Biochemist: The target is the hemerythrin HHE cation-binding protein from Acidiferrobacter: MRIGEKGERGGPGFDDPLGLLAACHERIQGHCATLVRLAAHVRIHGGDGEARVAAARVHHYFAQAGRWHHEDEERDLAPLLGHHGDPALTALVARLMTEHRALEQAYASLEPVLRALPAAPGDVPIEPYVSLMRAHMAAENTMLLPRARALLAPSEITALGRAMAARRGVTIPGP

The starting binder is a nanobody, numbered sequentially: QVQLVESGGGLVQPGRSLRLSCAASGYDVRDYAMAWYRQAPGKQRELVASIFPADFTKYADSVKGRFTISRDNGKNTVYLQMNSLKPEDTAVYYCNVFPGKYWGQGTQVTVSS

The predicted pose of the binder on its target:
């Protein structure tokens, strides 16, 4: 299970969707740290077996769970916030959504290298992606999510959680 | 390419009903928040109704209880059922997909005696 030991017993579930988004940021930070270690490793040792395993884990995360995370924010959270009509929040949301496009572009440059690490020692171009992602998550953690927690009504929180679960094909447990 | 085509507007008397349609292409209406806006002459465009993924809906106070937003996933279309129309509902109605970048040309609704 992706977060099985923390899901229903020790961490946020779909009944706390803003908590899930924050937990996703913690996982993304972990993958960013893995990318930093991977780049340092490949610079010295090349794309050996250990490097390929790490690269595959990062790639698999961003190919699905990472995409779902951005979709949760773009398709579900951002429209709910926009319906409230706060100009400053609307501007923040627009900036963060533009940053998602930049992150996609940066990852598109990184992804082929992760899928096929050269055996010889060399550079893995992780810094444009890692730097942008860390700054982006910091803005979401310190500005977006706290504002969303303060603004969204319980019915909107429920709607967000249901949309996130549906995106993943997950049945929300009954009461 | 995303395209949105509004239809169903017209001239009606107060108290009557209209159903507006927004046919979408280039994306799936199930996966995105969709909204109807309206703009009366000399006024700013205002949000009327929204439908979110998982079919959560919200309405402007001025239309609650009279208007219903819905979607038909098979036709990739979003509707606005407008009942008990008032002269104040006279406007050009636009559908929009979040993040607000894509707009249709609008459909005129005129409510007058």
């Amino acid at each position: 299970m992706r977060i099985g030991e923390k899901g229903e017993r020790g961490g946020p579930g779909f009944d706390d969707p803003l908590g899930l988004l924050a937990a996703c940021h913690e996982r993304i930070q972990g993958h960013c740290a893995t990318l930093v270690r991977l780049a340092a490793h490949v610079r010295i040792h090349g794309g050996d077996g250990e490097a390929r395993v790490a690269a595959a884990r990062v790639h698999h995360y961003f190919a699905q769970a990472g995409r779902w995370h951005h979709e949760d924010e773009e398709r579900d959270l951002a429209p709910l916030l926009g319906h409230h009509g706060d100009p400053a929040l609307t501007a923040l949301v627009a900036r963060l959504m533009t940053e998602h496009r930049a992150l996609e572009q940066a990852y598109a440059s990184l992804e082929p290298v992760l899928r096929a690490l050269p055996a010889a020692p060399g550079d893995v171009p992780i810094e444009p992606y890692v730097s942008l992602m860390r700054a982006h998550m910091a803005a979401e953690n310190t500005m977006l999510l706290p504002r969303a927690r303060a603004l969204l009504a319980p019915s909107e929180i429920t709607a967000l959680g249901r949309a996130m679960a549906a995106r993943r094909g997950v049945t929300i447990p009954g009461p | 390419q995303v395209q949105l085509v509004e239809s169903g507007g017209g001239l009606v008397q107060p108290g009557r009903s209209l159903r507006l349609s927004c046919a979408a292409s280039g994306y799936d209406v199930r996966d995105y928040a969709m909204a109807w806006y309206r703009q009366a002459p000399g006024k700013q465009r205002e949000l009327v109704a929204s439908i979110f993924p998982a079919d959560f809906t919200k309405y402007a106070d001025s239309v609650k209880g009279r208007f219903t937003i819905s979607r038909d996933n098979g036709k990739n279309t979003v509707y606005l059922q407008m009942n008990s129309l008032k002269p104040e509902d006279t406007a050009v109605y636009y559908c929009n997909v979040f993040p607000g970048k894509y707009w249709g040309q609008g459909t005129q609704v005129t409510v007058s005696s």

Structural biologist: All structures and binding changes here are predictions, not measurements.

Biochemist: Should we expect a binder carrying Pro53Ile, Ala54Ile, Lys58Met and Pro99Gly to bind worse than the starting one?

Structural biologist: No, it is predicted to bind better, and becomes the working design. In CDR2, Ile53 packs against target Ala163, which proline only grazed, and Ile54 reaches beyond Ala163 to Ala159 and Arg162. Met58 trades lysine's salt bridge with target Glu156 for packing, keeps His83 and adds Leu80. Binder position 99 makes no steady contact either way. Broader nonpolar contact probably helps, but no single mutation can take the credit.

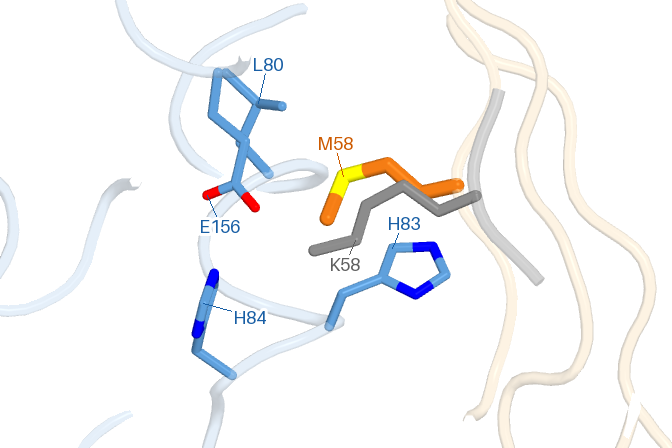
Lys58Met, with the old side chain gray, the new one orange, and target Leu80, His83, His84 and Glu156 blue. Only one of the repeated predictions is pictured each time, with dashes for its possible hydrogen bonds; the discussion ignores those that don't recur across predictions.

Biochemist: Does Phe56Gln with Tyr59Phe strengthen or weaken the modelled complex?

Structural biologist: The pair is predicted to weaken it greatly. Binder Phe56 lies against target Leu80, Ser155, Glu156 and Ala159, while Tyr59 only brushes target His83. The variant has no reliable pose, but losing the ring at 56 seems the likelier cause.

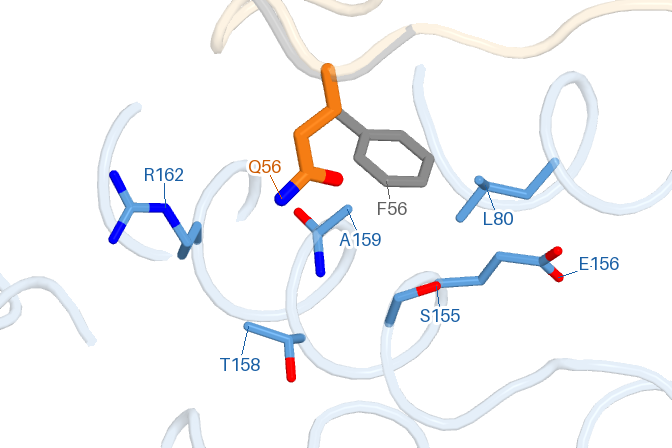
Phe56Gln, overlaid on the earlier pose, near target Leu80, Ser155, Glu156 and Ala159.

Biochemist: What is the expected outcome of Tyr32Pro?

Structural biologist: Much poorer predicted binding. This CDR1 tyrosine rests against target Arg75. Proline removes the ring and restricts the backbone, either of which could hurt, though its own contacts are uncertain.

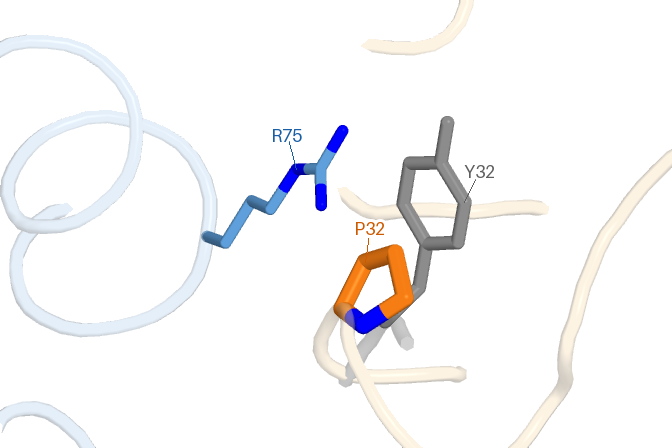
Tyr32Pro beside target Arg75.

Biochemist: Following Ser50Asp, how does the binder compare with the working design?

Structural biologist: It is predicted to bind far worse. Binder Ser50 touches target His83 and hydrogen-bonds to it. The variant cannot be placed confidently; a larger, charged carboxylate may not fit where the small hydroxyl does.

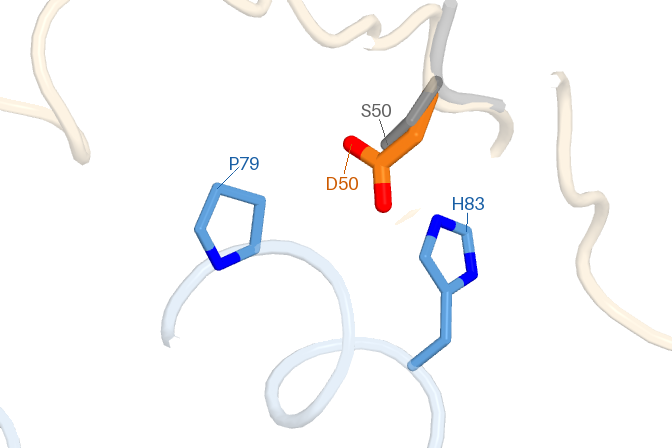
Ser50Asp, overlaid on the earlier pose, near target Pro79 and His83.

Biochemist: Does the Ile53Asp variant lose predicted affinity?

Structural biologist: Yes, the computed loss is large. Binder Ile53 meets target Ala163, whose methyl group offers a charge nothing to pair with. That mismatch is an inference, since no dependable pose emerges.

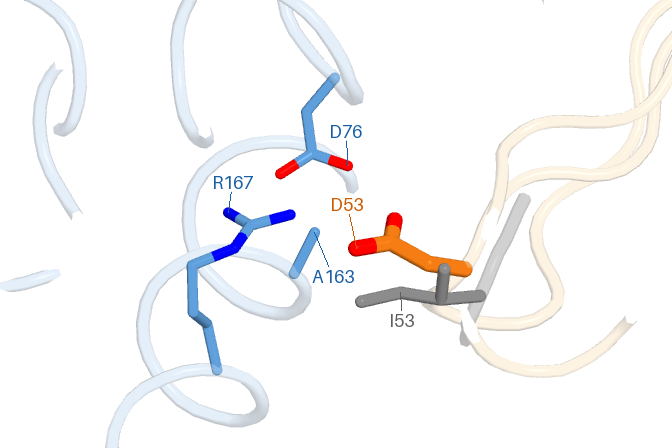
Ile53Asp near target Asp76, Ala163 and Arg167.

Biochemist: Should we expect Asp28Thr with Tyr59Ser to bind worse than the working design?

Structural biologist: No, it is predicted to bind far better, and both mutations carry forward. Binder position 28, in CDR1, has no steady target contact before or after, and Ser59 skims target His83 as tyrosine did. The contacts do not explain the gain.

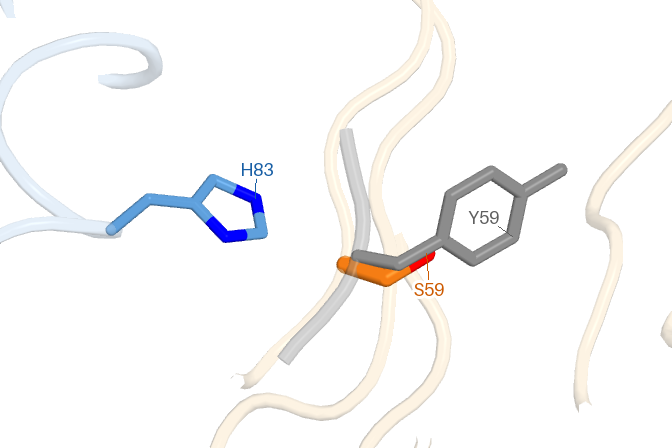
Tyr59Ser beside target His83.

Biochemist: Do Asp31Tyr and Ala33Val strengthen or weaken the modelled complex?

Structural biologist: They weaken it sharply in the prediction. In CDR1, Tyr31 loses aspartate's faint touch on target Arg75, while Val33 keeps alanine's contact with target Pro79. Elsewhere, binder Tyr32 comes off target Arg75, and binder Ile53 off target Ala163. Extra bulk from either mutation may shift how the loops sit.

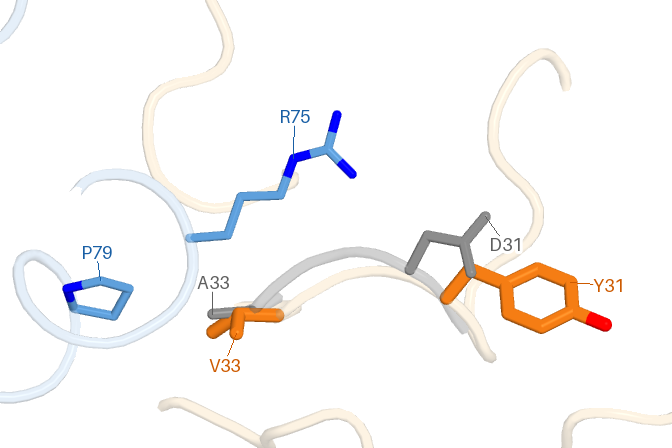
Ala33Val and Asp31Tyr near target Arg75 and Pro79.

Biochemist: What should we expect from Ile53Pro?

Structural biologist: Greatly diminished binding is predicted. Restoring the original proline removes the isoleucine that rests on target Ala163 and leaves the pose uncertain. This single mutation shows that Ile53 matters in the working design, perhaps for its reach or its freer backbone.

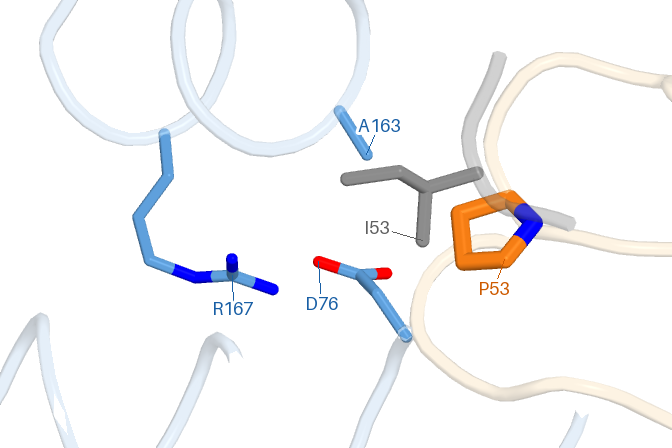
Ile53Pro near target Asp76, Ala163 and Arg167.

Biochemist: How does the binder compare after Met58Tyr?

Structural biologist: Its computed binding is far worse. Binder Met58 fits against target Leu80, His83 and Glu156. A flexible chain may follow that surface better than a broad, rigid ring, although tyrosine's placement is unresolved.

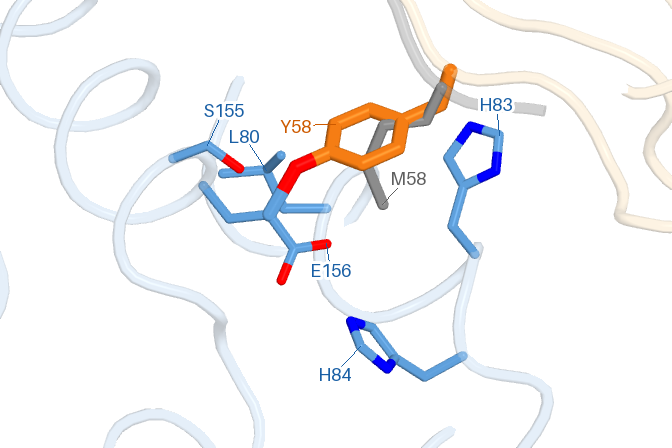
Met58Tyr near target Leu80, His83 and Glu156.

Biochemist: Does Ile54Val with Phe98Leu cost predicted affinity?

Structural biologist: Yes, a large drop is expected. Binder Ile54 covers target Ala159, Arg162 and Ala163, and Phe98 in CDR3 covers target Ala78, Pro79 and Gly82. Both replacements stay hydrophobic but are smaller, so they may fall short. There is no trustworthy pose, and their effects cannot be separated.

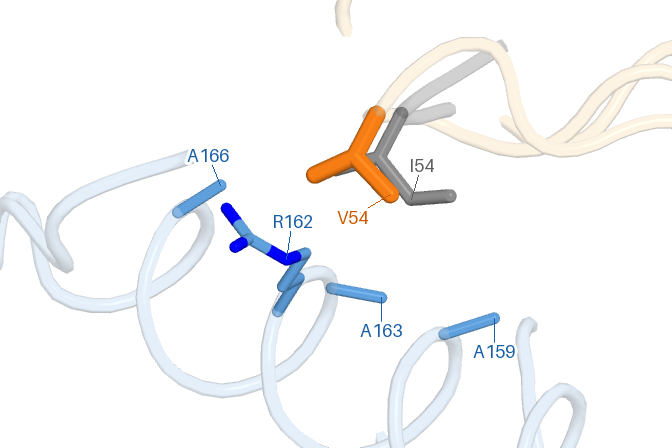
Ile54Val near target Ala159, Arg162 and Ala163.

Biochemist: Would you expect Tyr32Gln, Phe52Val, Ile54Asp and Ser59Tyr together to worsen binding?

Structural biologist: Yes, predicted binding is far worse. The design gives up Tyr32's ring against target Arg75, Phe52's against target Pro79 and Leu80, and Ile54's nonpolar chain, while restoring tyrosine at 59. Lost packing is plausible, but the new contacts cannot be read reliably.

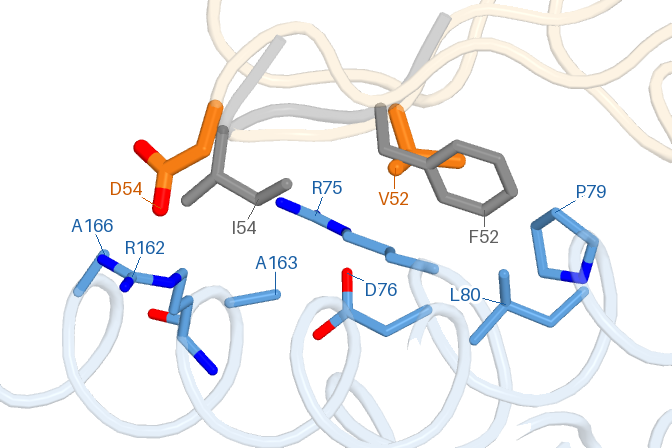
Ile54Asp and Phe52Val near target Pro79, Leu80, Arg162 and Ala163.

Biochemist: Is the modelled complex stronger or weaker with Tyr32Phe, Ile54Phe, Phe56His and Ser59Ala?

Structural biologist: Much weaker, by prediction, with no settled pose. Phe54 might crowd the target helix around Ala163, where isoleucine fits, and the more polar His56 might suit target Leu80 and Ala159 less well. The hydroxyls lost at binder positions 32 and 59 could also matter.

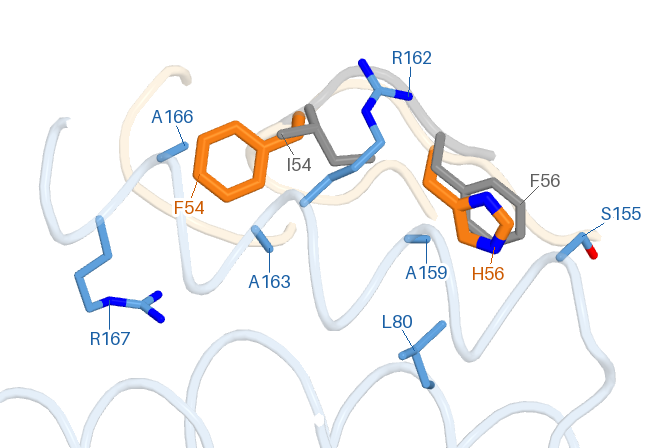
Phe56His and Ile54Phe, overlaid on the earlier pose, near target Leu80, Ala159, Arg162 and Ala163.

Biochemist: What is the expected outcome of Asp31Glu, Ala33Gly, Phe52Asn and Ser59Asp?

Structural biologist: A steep fall in predicted binding. Binder Ala33 and Phe52 both lean on target Pro79, whereas binder positions 31 and 59 hardly touch the target. Glycine and asparagine probably strip away that nonpolar cover, though the pose is uncertain and no mutation is isolated.

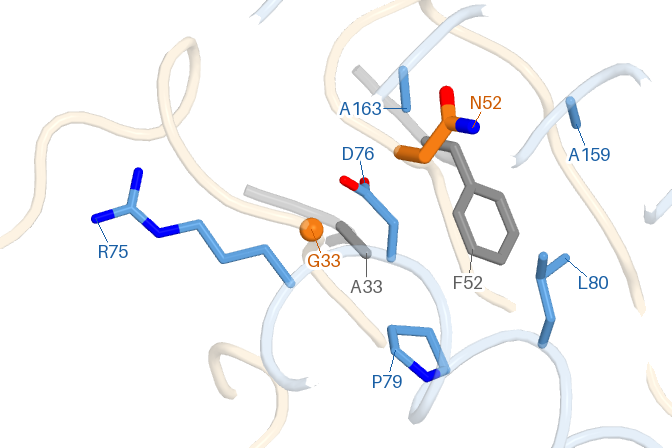
Phe52Asn and Ala33Gly near target Arg75, Pro79 and Leu80.

Biochemist: Following Phe52Leu, how does the binder compare with the working design?

Structural biologist: It is predicted to bind far better, and becomes the working design. Leucine keeps the contacts with target Pro79 and Leu80. Binder Asp31 gains a backbone hydrogen bond with target Arg75, and binder Met58 leaves target Glu156 and picks up Pro79. A smaller side chain that remains hydrophobic may let its neighbours settle closer.

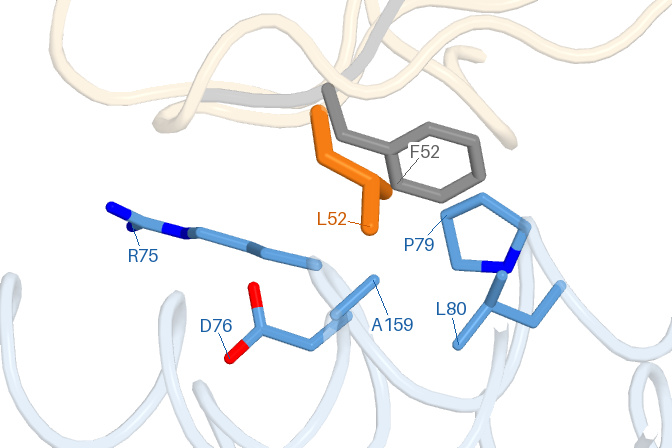
Phe52Leu near target Arg75, Pro79 and Leu80.

Biochemist: Does the variant with Ile53Val and Ile54Arg lose predicted affinity?

Structural biologist: Yes, computed affinity falls a long way. Both isoleucines sit against target Ala163. Valine shortens one, and arginine could bring positive charge beside target Arg162. Either may hurt, but no clear pose is available to check.

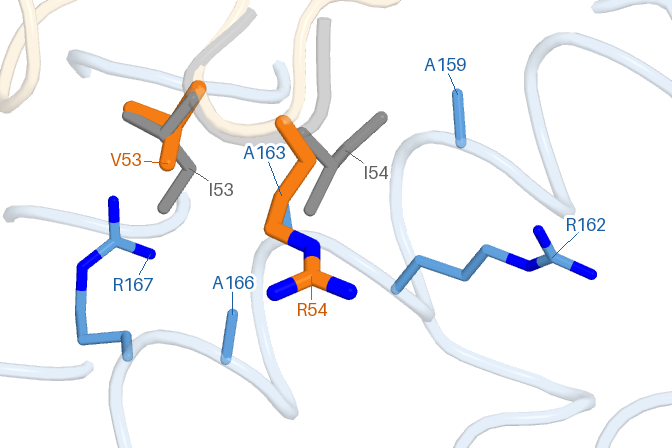
Ile54Arg and Ile53Val near target Ala159, Arg162 and Ala163.

Biochemist: Should we expect Ser59Lys to bind worse than the working design?

Structural biologist: No, predicted binding is about the same, and serine stays. Both side chains only graze target His83, so lysine probably has little to gain or disturb there.

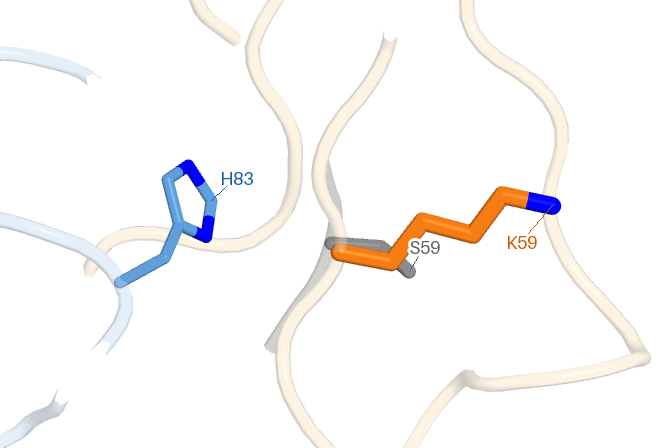
Ser59Lys beside target His83.

Biochemist: Which design is best overall?

Structural biologist: The one carrying Asp28Thr, Phe52Leu, Pro53Ile, Ala54Ile, Lys58Met, Tyr59Ser and Pro99Gly. It is predicted to bind far better than the start, with a confidently modelled interface.

Its sequence is: QVQLVESGGGLVQPGRSLRLSCAASGYTVRDYAMAWYRQAPGKQRELVASILIIDFTMSADSVKGRFTISRDNGKNTVYLQMNSLKPEDTAVYYCNVFGGKYWGQGTQVTVSS

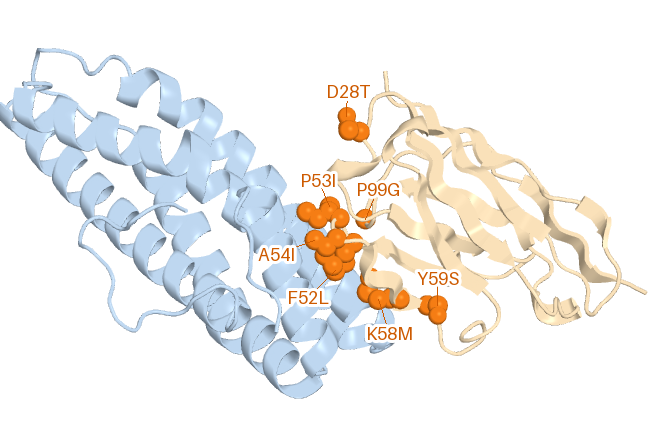
The whole final complex, with the target pale blue, the binder pale orange and side chains that differ from the start as orange spheres.

Biochemist: What does this target want from a binder?

Structural biologist: The predictions favor closely fitted nonpolar side chains across two helical stretches. Around target Pro79 and Leu80, they favor compact Leu52 and flexible Met58 on the binder, alongside the retained Ala33 and Phe98. Around target Ala163, they favor isoleucines at binder positions 53 and 54, with Phe56 bridging both stretches. The binder's small Ser50 supplies a hydrogen bond to target His83, while Tyr32's ring and Asp31's backbone hydrogen bond engage target Arg75. Binder Thr28 and Ser59 are favored as a pair for unclear reasons, and lysine is tolerated at 59.

On the binder, the predictions argue against aspartate at 50 or 53, proline at 32 or 53, and tyrosine at 58. Less certainly, because those mutations come in groups, they discourage extra bulk at 31 and 33 and polar or charged residues at 52, 54 and 56. Size and shape appear to matter as much as hydrophobicity.